The target is a DUF4440 domain-containing protein.

Target sequence: MIRHLFLLFLTVFAVAQVSAQDKTGELSKIIKQQETDWNRNDMQSFTEAFSEDGILINFLGSVWEGKKMIREQFSYINDCCIKPTSVKFEVISIKSVNDKTAIVYVNETLTAKEDYQVPGATVKKGSVDKKIVSAVFQKEAESWKIVSMQVTQMNPMLNK

Starting binder sequence: SAEEIIEYLVRQAFKFGFLKGLDDEDVEAVIEELKEMLKEDPSGQESFRMLNKLANDPEALKEFVKKAKEKRQ

Predicted complex (target, then binder):
């Protein structure tokens, strides 16, 4: 009796540890896939990570409601302005809220792969832009989706 | 300075396509008009509120640019 309770306790603990590592691995894989999609200029795939009613707040405080709007904005941004760039997403931390909800914090580093034109400027090759992202993920059936994303612009004039 | 911050934010907004449908001359007009508004309201509340409005309303942006350019003629 006591021996079976002890083995059951060890089994439950082992399952809990594997489940926590599986969640972290799944979320990190999604972030890595988004990095890949951005770097191949595939904003359709990049935005598939959002839930249908997901919300993004951009660095100007504009609220983009719904995956369709988020997709439209990223498609426009890619076509006009960021196609000649590469991004690196570095997970800062993953905070588990419960089995179906987690918050992922990401360092976003955008690098110009070449000189390119945007309205009002030439972006020089090697120029770096940094943002910090907070993304709330919720598990929808068998996959994790971003239900809320907030992007903070790092301002180099304030962080000297 | 607040002027440097507003210019930086406007240039970032154009760099990432958050201010849409404008050419280089229009970018400079937006920056200069917002700097003038900052001089009239040094708290920056009107300038930053306007920038957010322009990012969310392309028709307001077109009208803002039109007025800014007319002042320069």
């Amino acid at each position: 009796m006591i021996r079976h309770l002890f083995l059951l306790f060890l089994t439950v603990f082992a399952v809990a540890q594997v489940s926590a590592q599986d969640k972290t691995g799944e979320l990190s894989k999604i972030i890595k896939q988004q990095e890949t999609d951005w770097n191949r200029n595939d904003m359709q795939s990049f935005t598939e990570a959002f839930s249908e009613d997901g919300i993004l707040i951009n660095f100007l405080g504009s609220v983009w409601e719904g995956k369709k709007m988020i997709r439209e904005q990223f498609s426009y941004i890619n076509d006009c302005c960021i196609k000649p760039t590469s991004v690196k997403f570095e997970v800062i931390s993953i905070k588990s809220v419960n089995d179906k909800t987690a918050i992922v914090y990401v360092n976003e580093t955008l690098t110009a792969k070449e000189d390119y034109q945007v309205p009002g400027a030439t972006v020089k090759k090697g120029s770096v832009d940094k943002k910090i992202v907070s993304a709330v993920f919720q598990k929808e059936a068998e996959s994790w989706k971003i239900v809320s994303m907030q992007v903070t612009q790092m301002n180099p004039m304030l962080n000297k | 300075s607040a002027e440097e911050i507003i210019e930086y934010l406007v240039r970032q907004a154009f760099k990432f396509g958050f201010l849409k449908g404008l050419d280089d001359e229009d970018v400079e007009a937006v920056i200069e008009e917002l700097k003038e508004m900052l001089k009239e309201d040094p708290s920056g509340q009107e300038s930053f509120r306007m920038l957010n409005k322009l990012a969310n309303d392309p028709e307001a942006l077109k009208e803002f640019v039109k007025k800014a350019k007319e002042k320069r003629q």

Every structure and outcome described here comes from a model's prediction, and none has been measured experimentally.

## Design 1

What does F18Y/K20R do in the loop after the binder's first helix? The ranking hardly moves, so the starting binder remains the incumbent, the best design so far. Tyrosine lies against target N58, F59, L60, W64 and I77, as phenylalanine does. Arginine, like lysine, hydrogen-bonds to target Q73 and rests on Y76.

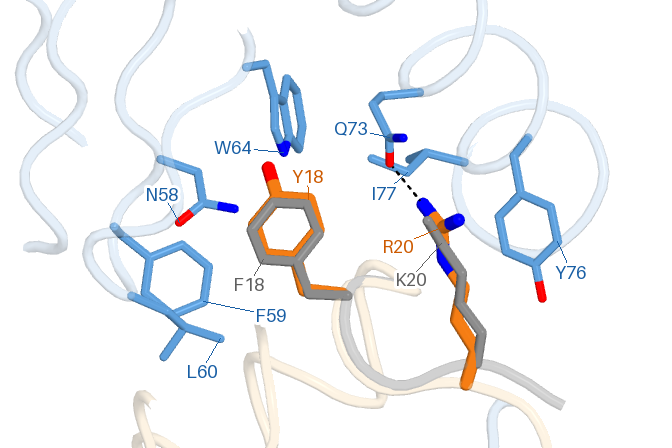
F18Y/K20R near target F59, W64, Q73 and Y76, with old side chains gray, new ones orange and target residues blue. Here and below, any dashes link polar atoms that lie close in one sampled model; the text counts only contacts that most of the models share.

## Design 2

What if F18Y comes with F14M in helix 1? The pair ranks better and becomes the incumbent. Flexible, nonpolar methionine takes over the contact with target P119, and Y18 keeps the same neighbors. Binder K15 shifts from target V118 to A121, but the contacts do not clearly explain the gain.

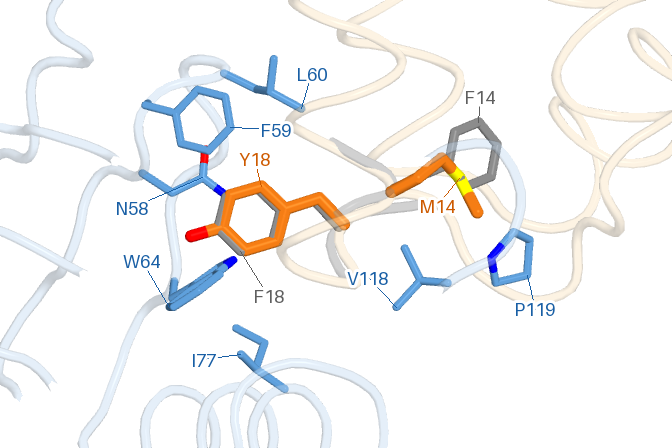
F14M/F18Y with target P119, F59, L60 and W64.

## Design 3

How does Q12E/K20R/Q45F fare, spanning helix 1, the loop and helix 3? It brings a predicted gain, and all three substitutions carry forward. Binder Q12 hydrogen-bonds to target D129 and Q153, whereas E12 forms a salt bridge with target K131, which may outweigh its closeness to the negative D129. R20 preserves the loop's contacts, and position 45 makes no steady contact before or after. No single substitution can be credited.

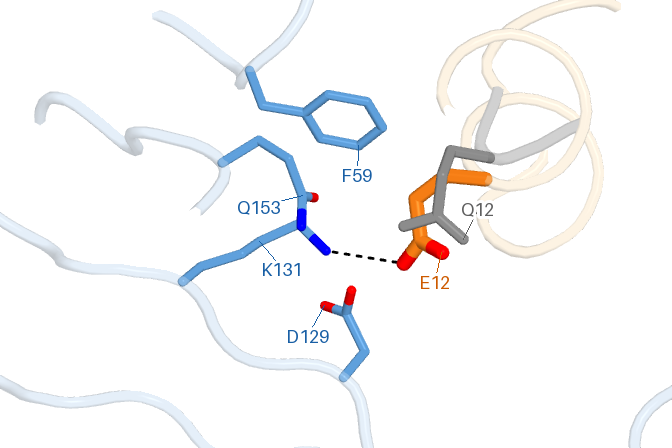
Q12E among target F59, D129, K131 and Q153.

## Design 4

What follows from E12V/R20L/L51R in the same three segments? The predicted loss is large, and the binder can no longer be placed reliably. Valine cannot make the salt bridge to target K131, leucine cannot hydrogen-bond to target Q73, and arginine brings charge to a nonpolar contact with target L60. Any of these could contribute.

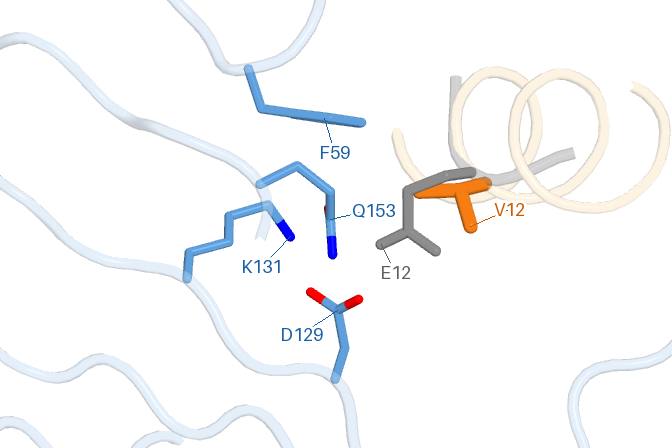
E12V with target F59, D129 and K131.

## Design 5

Where does K15F/R20W/N52S rank? It falls far below the incumbent, with no dependable binding geometry. In the incumbent, K15 lies against target A121 and V123, R20 bonds to target Q73, and N52 in helix 3 bonds to the backbone of target L60. The bulky rings may fit poorly, though that is only an inference.

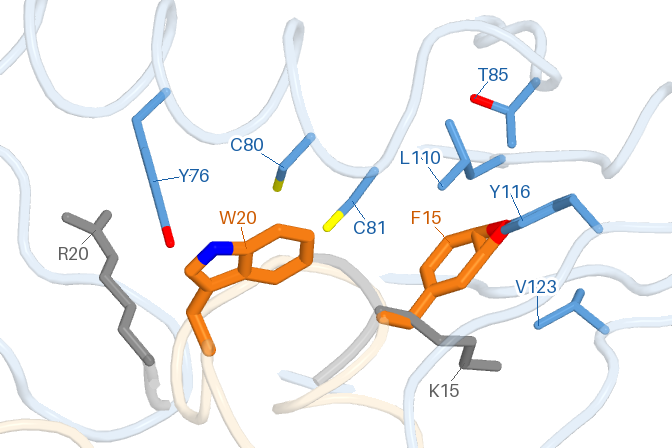
K15F/R20W with target Y76, Y116 and V123.

## Design 6

What happens with the smaller side chains of F16N/R20N/V27A? They are predicted to be severely damaging, leaving the binder's placement uncertain. The incumbent's F16, in helix 1, sits among target W38, F59, I82, L110 and K131, a mostly nonpolar patch that may not suit asparagine. Shortening R20 and helix 2's V27, which touches target G120, could also matter.

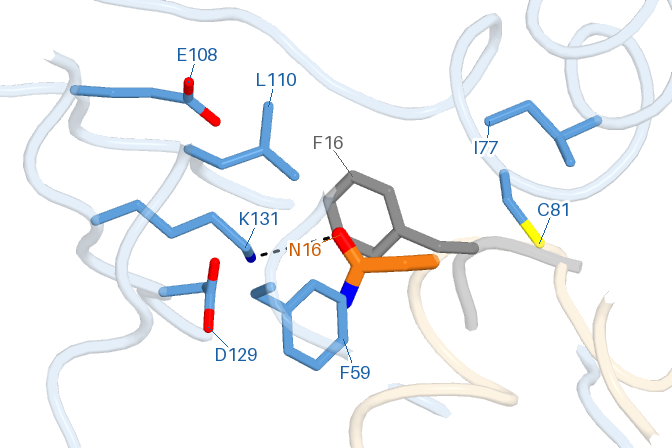
F16N with target F59, L110 and K131.

## Design 7

How does helix 1 respond to Y8N/R11K? The design ranks worse. N8 still touches target P156 but lacks tyrosine's hydrogen bond to D129, while K11 exchanges arginine's bond to the target G120 backbone for contact with A121. The effects of the two substitutions cannot be separated.

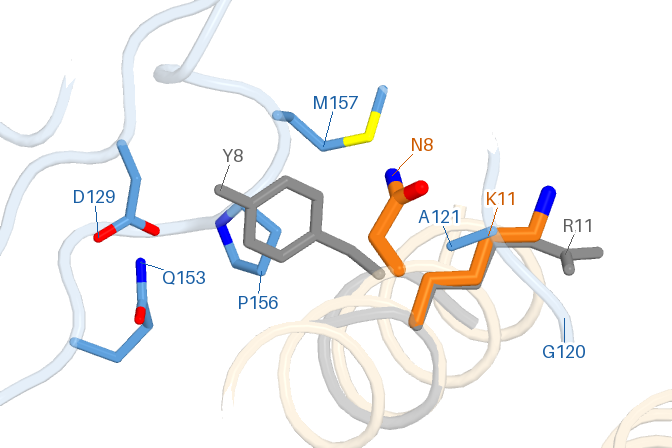
Y8N/R11K beside target G120, A121, D129 and P156.

## Design 8

What comes of making helix 1 and the loop more hydrophobic with E4F/Y8I/R20F? This is expected to reduce affinity sharply. F4 and I8 lie against target M157 and F20 against target Y76, but the hydrogen bonds from Y8 to target D129 and from R20 to target Q73 disappear. The added nonpolar contact apparently does not compensate.

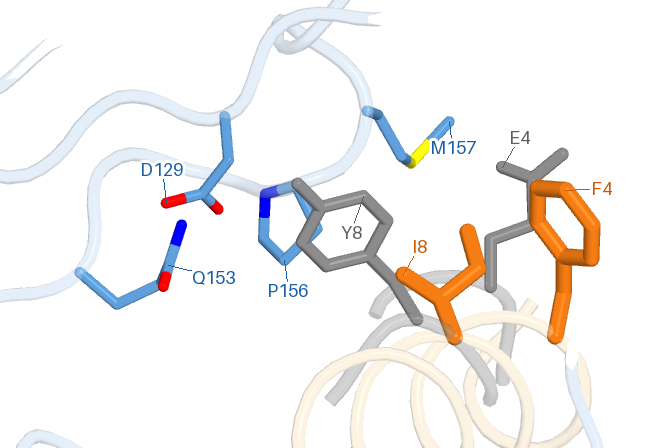
E4F/Y8I near target D129, P156 and M157.

## Design 9

And what of E4D/Y8R, early in helix 1? The result is a predicted loss. D4 meets target M157, and R8 hydrogen-bonds to the backbone of target P156. The bond to target D129 is again absent, which suggests that tyrosine's ring and hydroxyl suit this position.

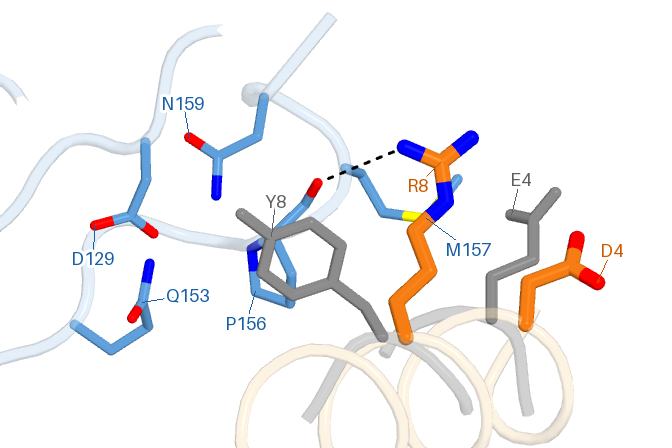
E4D/Y8R with target D129, P156, M157 and N159.

## Design 10

What does the loop substitution R20H do alone? It ranks worse. Histidine stays against target Y76 but loses the hydrogen bond to Q73, plausibly because it is shorter than arginine. Farther away, binder Y8 also loses its bond to target D129.

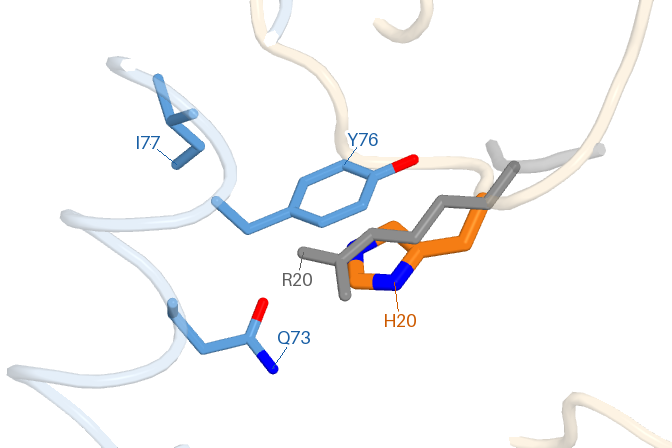
R20H beside target Q73, Y76 and I77.

## Design 11

How do helices 2 and 3 take V27L/A55E? The pair is expected to reduce affinity. E55 gains a hydrogen bond to target N58, but L27 only grazes target P119 and G120, and binder Y8 loses its bond to target D129. A new hydrogen bond need not improve the interface as a whole.

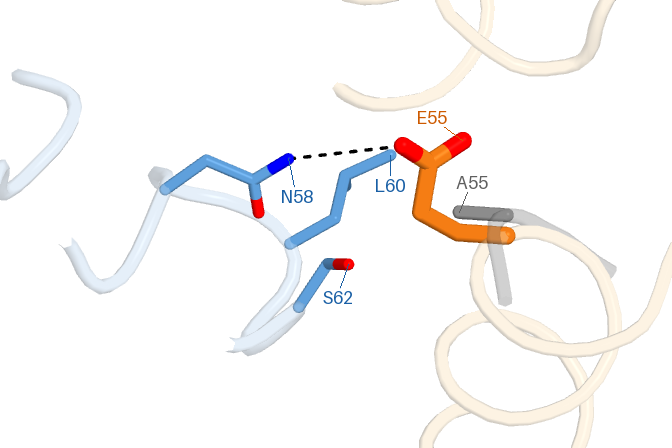
A55E with target N58, L60 and S62.

## Design 12

What is the effect of F16L/N52Q in helices 1 and 3? It is predicted to be advantageous and replaces design 3 as the incumbent. Of phenylalanine's target neighbors, L16 keeps only F59. Q52 loses the bond to the target L60 backbone and merely brushes L60 and G61. These sparser contacts do not explain the gain.

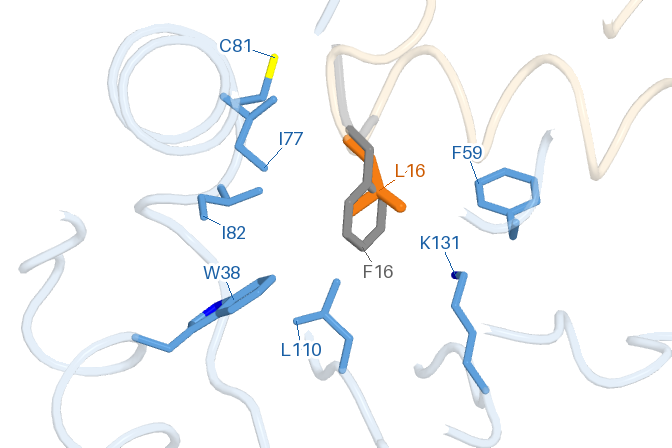
F16L among target W38, F59, I82 and L110.

## Design 13

How does E12K/R20K/Q52S, with its charge reversal in helix 1, compare? It ranks far worse. K12 pairs with target D129 in place of glutamate's bridge to K131, K20 bonds to the target Y76 backbone, and S52 bonds to target L60 and S62. Binder Y8, however, loses both target D129 and P156, perhaps because K12 competes for the aspartate.

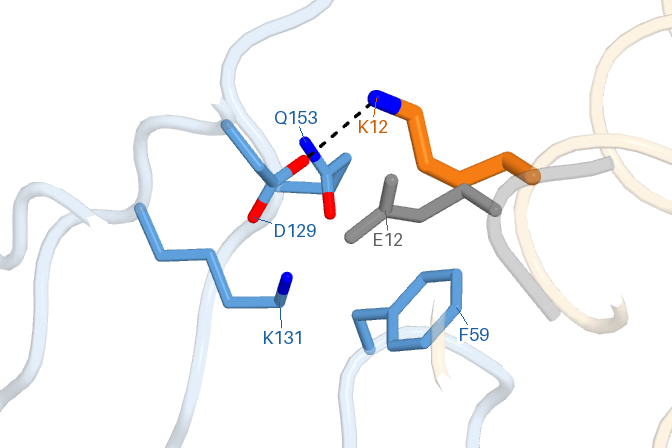
E12K beside target F59, D129, K131 and Q153.

## Design 14

What does R20L do on its own? It produces a predicted loss. Leucine maintains contact with target Y76, and the only contact lost is the hydrogen bond to target Q73. This is the clearest sign that position 20 benefits from a polar tip on a long side chain.

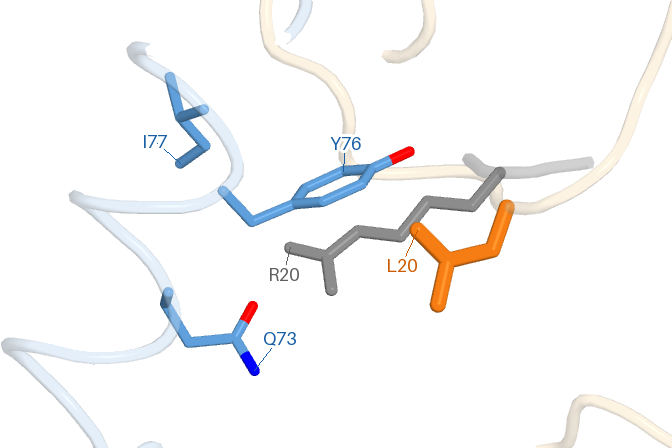
R20L with target Q73, Y76 and I77.

## Design 15

What if R20A/L51V trims side chains in the loop and helix 3? Predicted affinity drops steeply. A20 cannot bond to target Q73, and V51 scarcely reaches target L60. The effect seems to spread to helix 1, where Y8 loses its bond to target D129 and E12 its bridge to target K131.

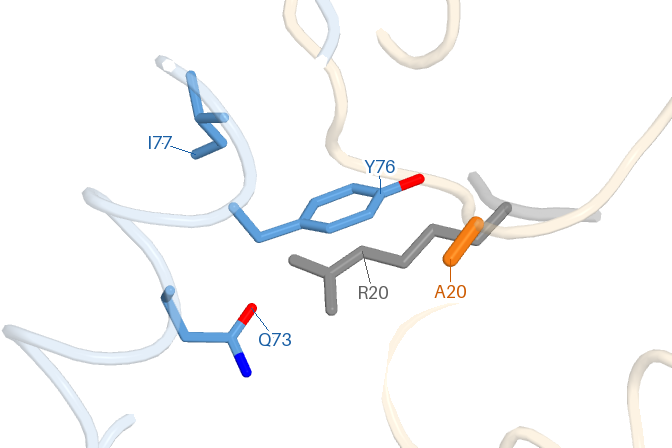
R20A near target Q73, Y76 and I77.

## Design 16

How does R11I fare in helix 1? It is expected to enhance affinity and becomes the incumbent. Isoleucine gives up arginine's hydrogen bond to the target G120 backbone and settles against G120 and A121, whose small, nonpolar surface probably suits it. Binder K15 also regains target V118, and Q52 now bonds to the target L60 backbone.

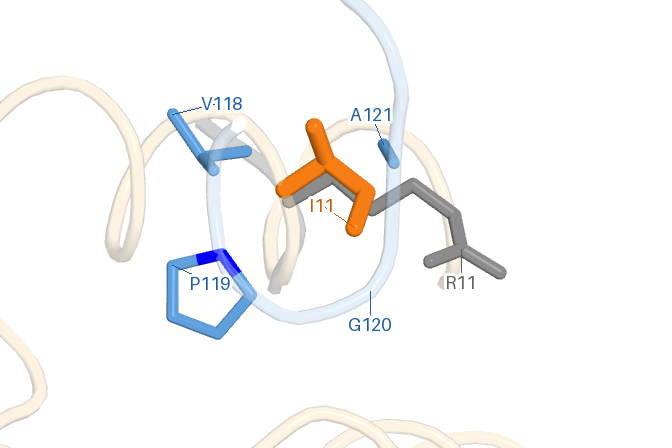
R11I beside target V118, P119, G120 and A121.

## Design 17

What happens when E12K/R20E reverses a charge in both helix 1 and the loop? A large predicted loss follows, with no trustworthy arrangement of the complex. Lysine cannot replace glutamate as the partner of target K131, and E20 may not preserve arginine's bond to target Q73.

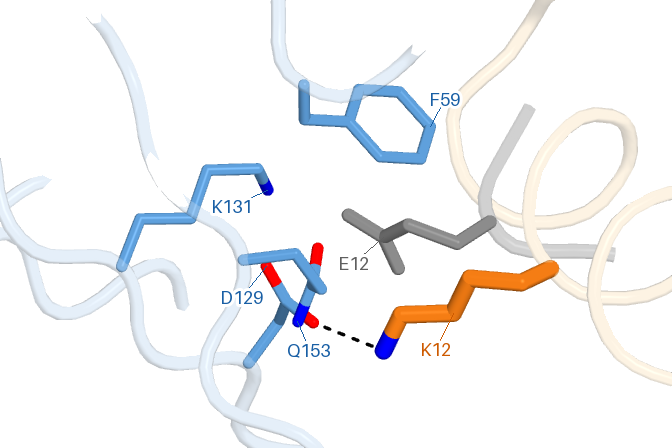
E12K with target F59, D129 and K131.

## Design 18

Where does Y18W/V27D, in the loop and helix 2, leave the binder? It ranks far worse. The larger W18 keeps target F59 and W64 and reaches I77, but loses N58 and L60. D27 loses target G120 and sets a charge against the nonpolar P119. Either change could be responsible.

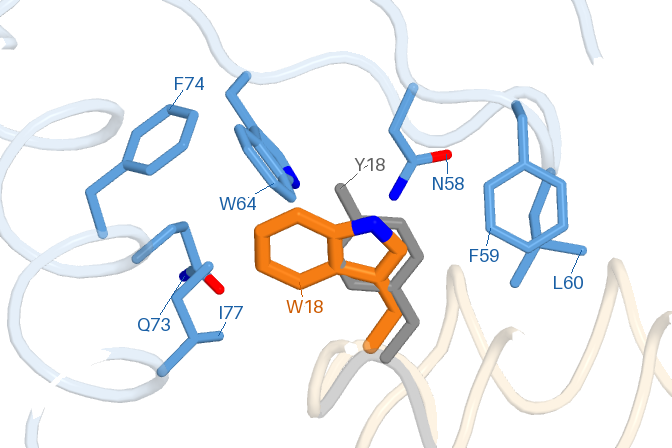
Y18W among target N58, F59, L60, W64 and I77.

## What the predictions favor

Design 16 is the best overall. It carries R11I/Q12E/F14M/F16L/F18Y/K20R/Q45F/N52Q, ranks far better than the starting binder and has a confidently predicted interface.

Final binder sequence: SAEEIIEYLVIEAMKLGYLRGLDDEDVEAVIEELKEMLKEDPSGFESFRMLQKLANDPEALKEFVKKAKEKRQ

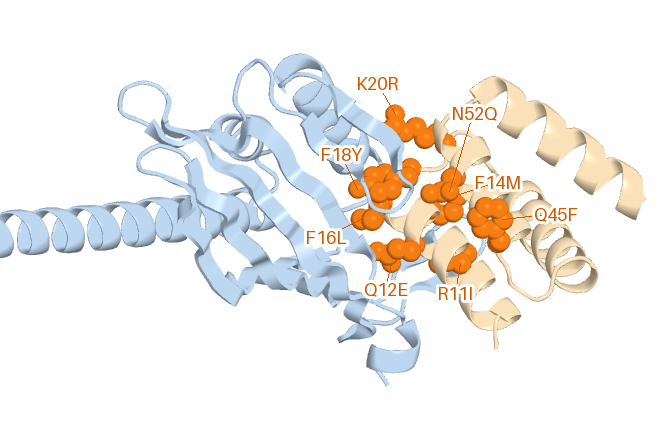
The final complex, with the target pale blue, the binder pale orange and side chains that differ from the start as orange spheres.

In binder helix 1, the predictions favor a tyrosine at position 8 to bond with target D129 and an acidic side chain at 12 to pair with target K131. Nonpolar residues at 11, 14 and 27 cover target P119 to A121, with binder K15 lying alongside on target V118 and V123. Leucine is enough at 16 to meet target F59.

In the binder's loop, they favor phenylalanine or tyrosine at 18, against target N58 to L60 and W64, and a long hydrogen-bond donor at 20, arginine or lysine, to reach target Q73. In helix 3, binder F48, L51, Q52 and A55 gather around target L60, while binder N56 bonds to target S62.

The predictions argue most directly against side chains at 20 that give up the bond to target Q73. They also disfavor replacing Y8, putting lysine at 12, asparagine at 16 or tryptophan at 18, and adding charge at 27, 51 or 55. These latter warnings are less certain, because each rests on substitutions made in combination.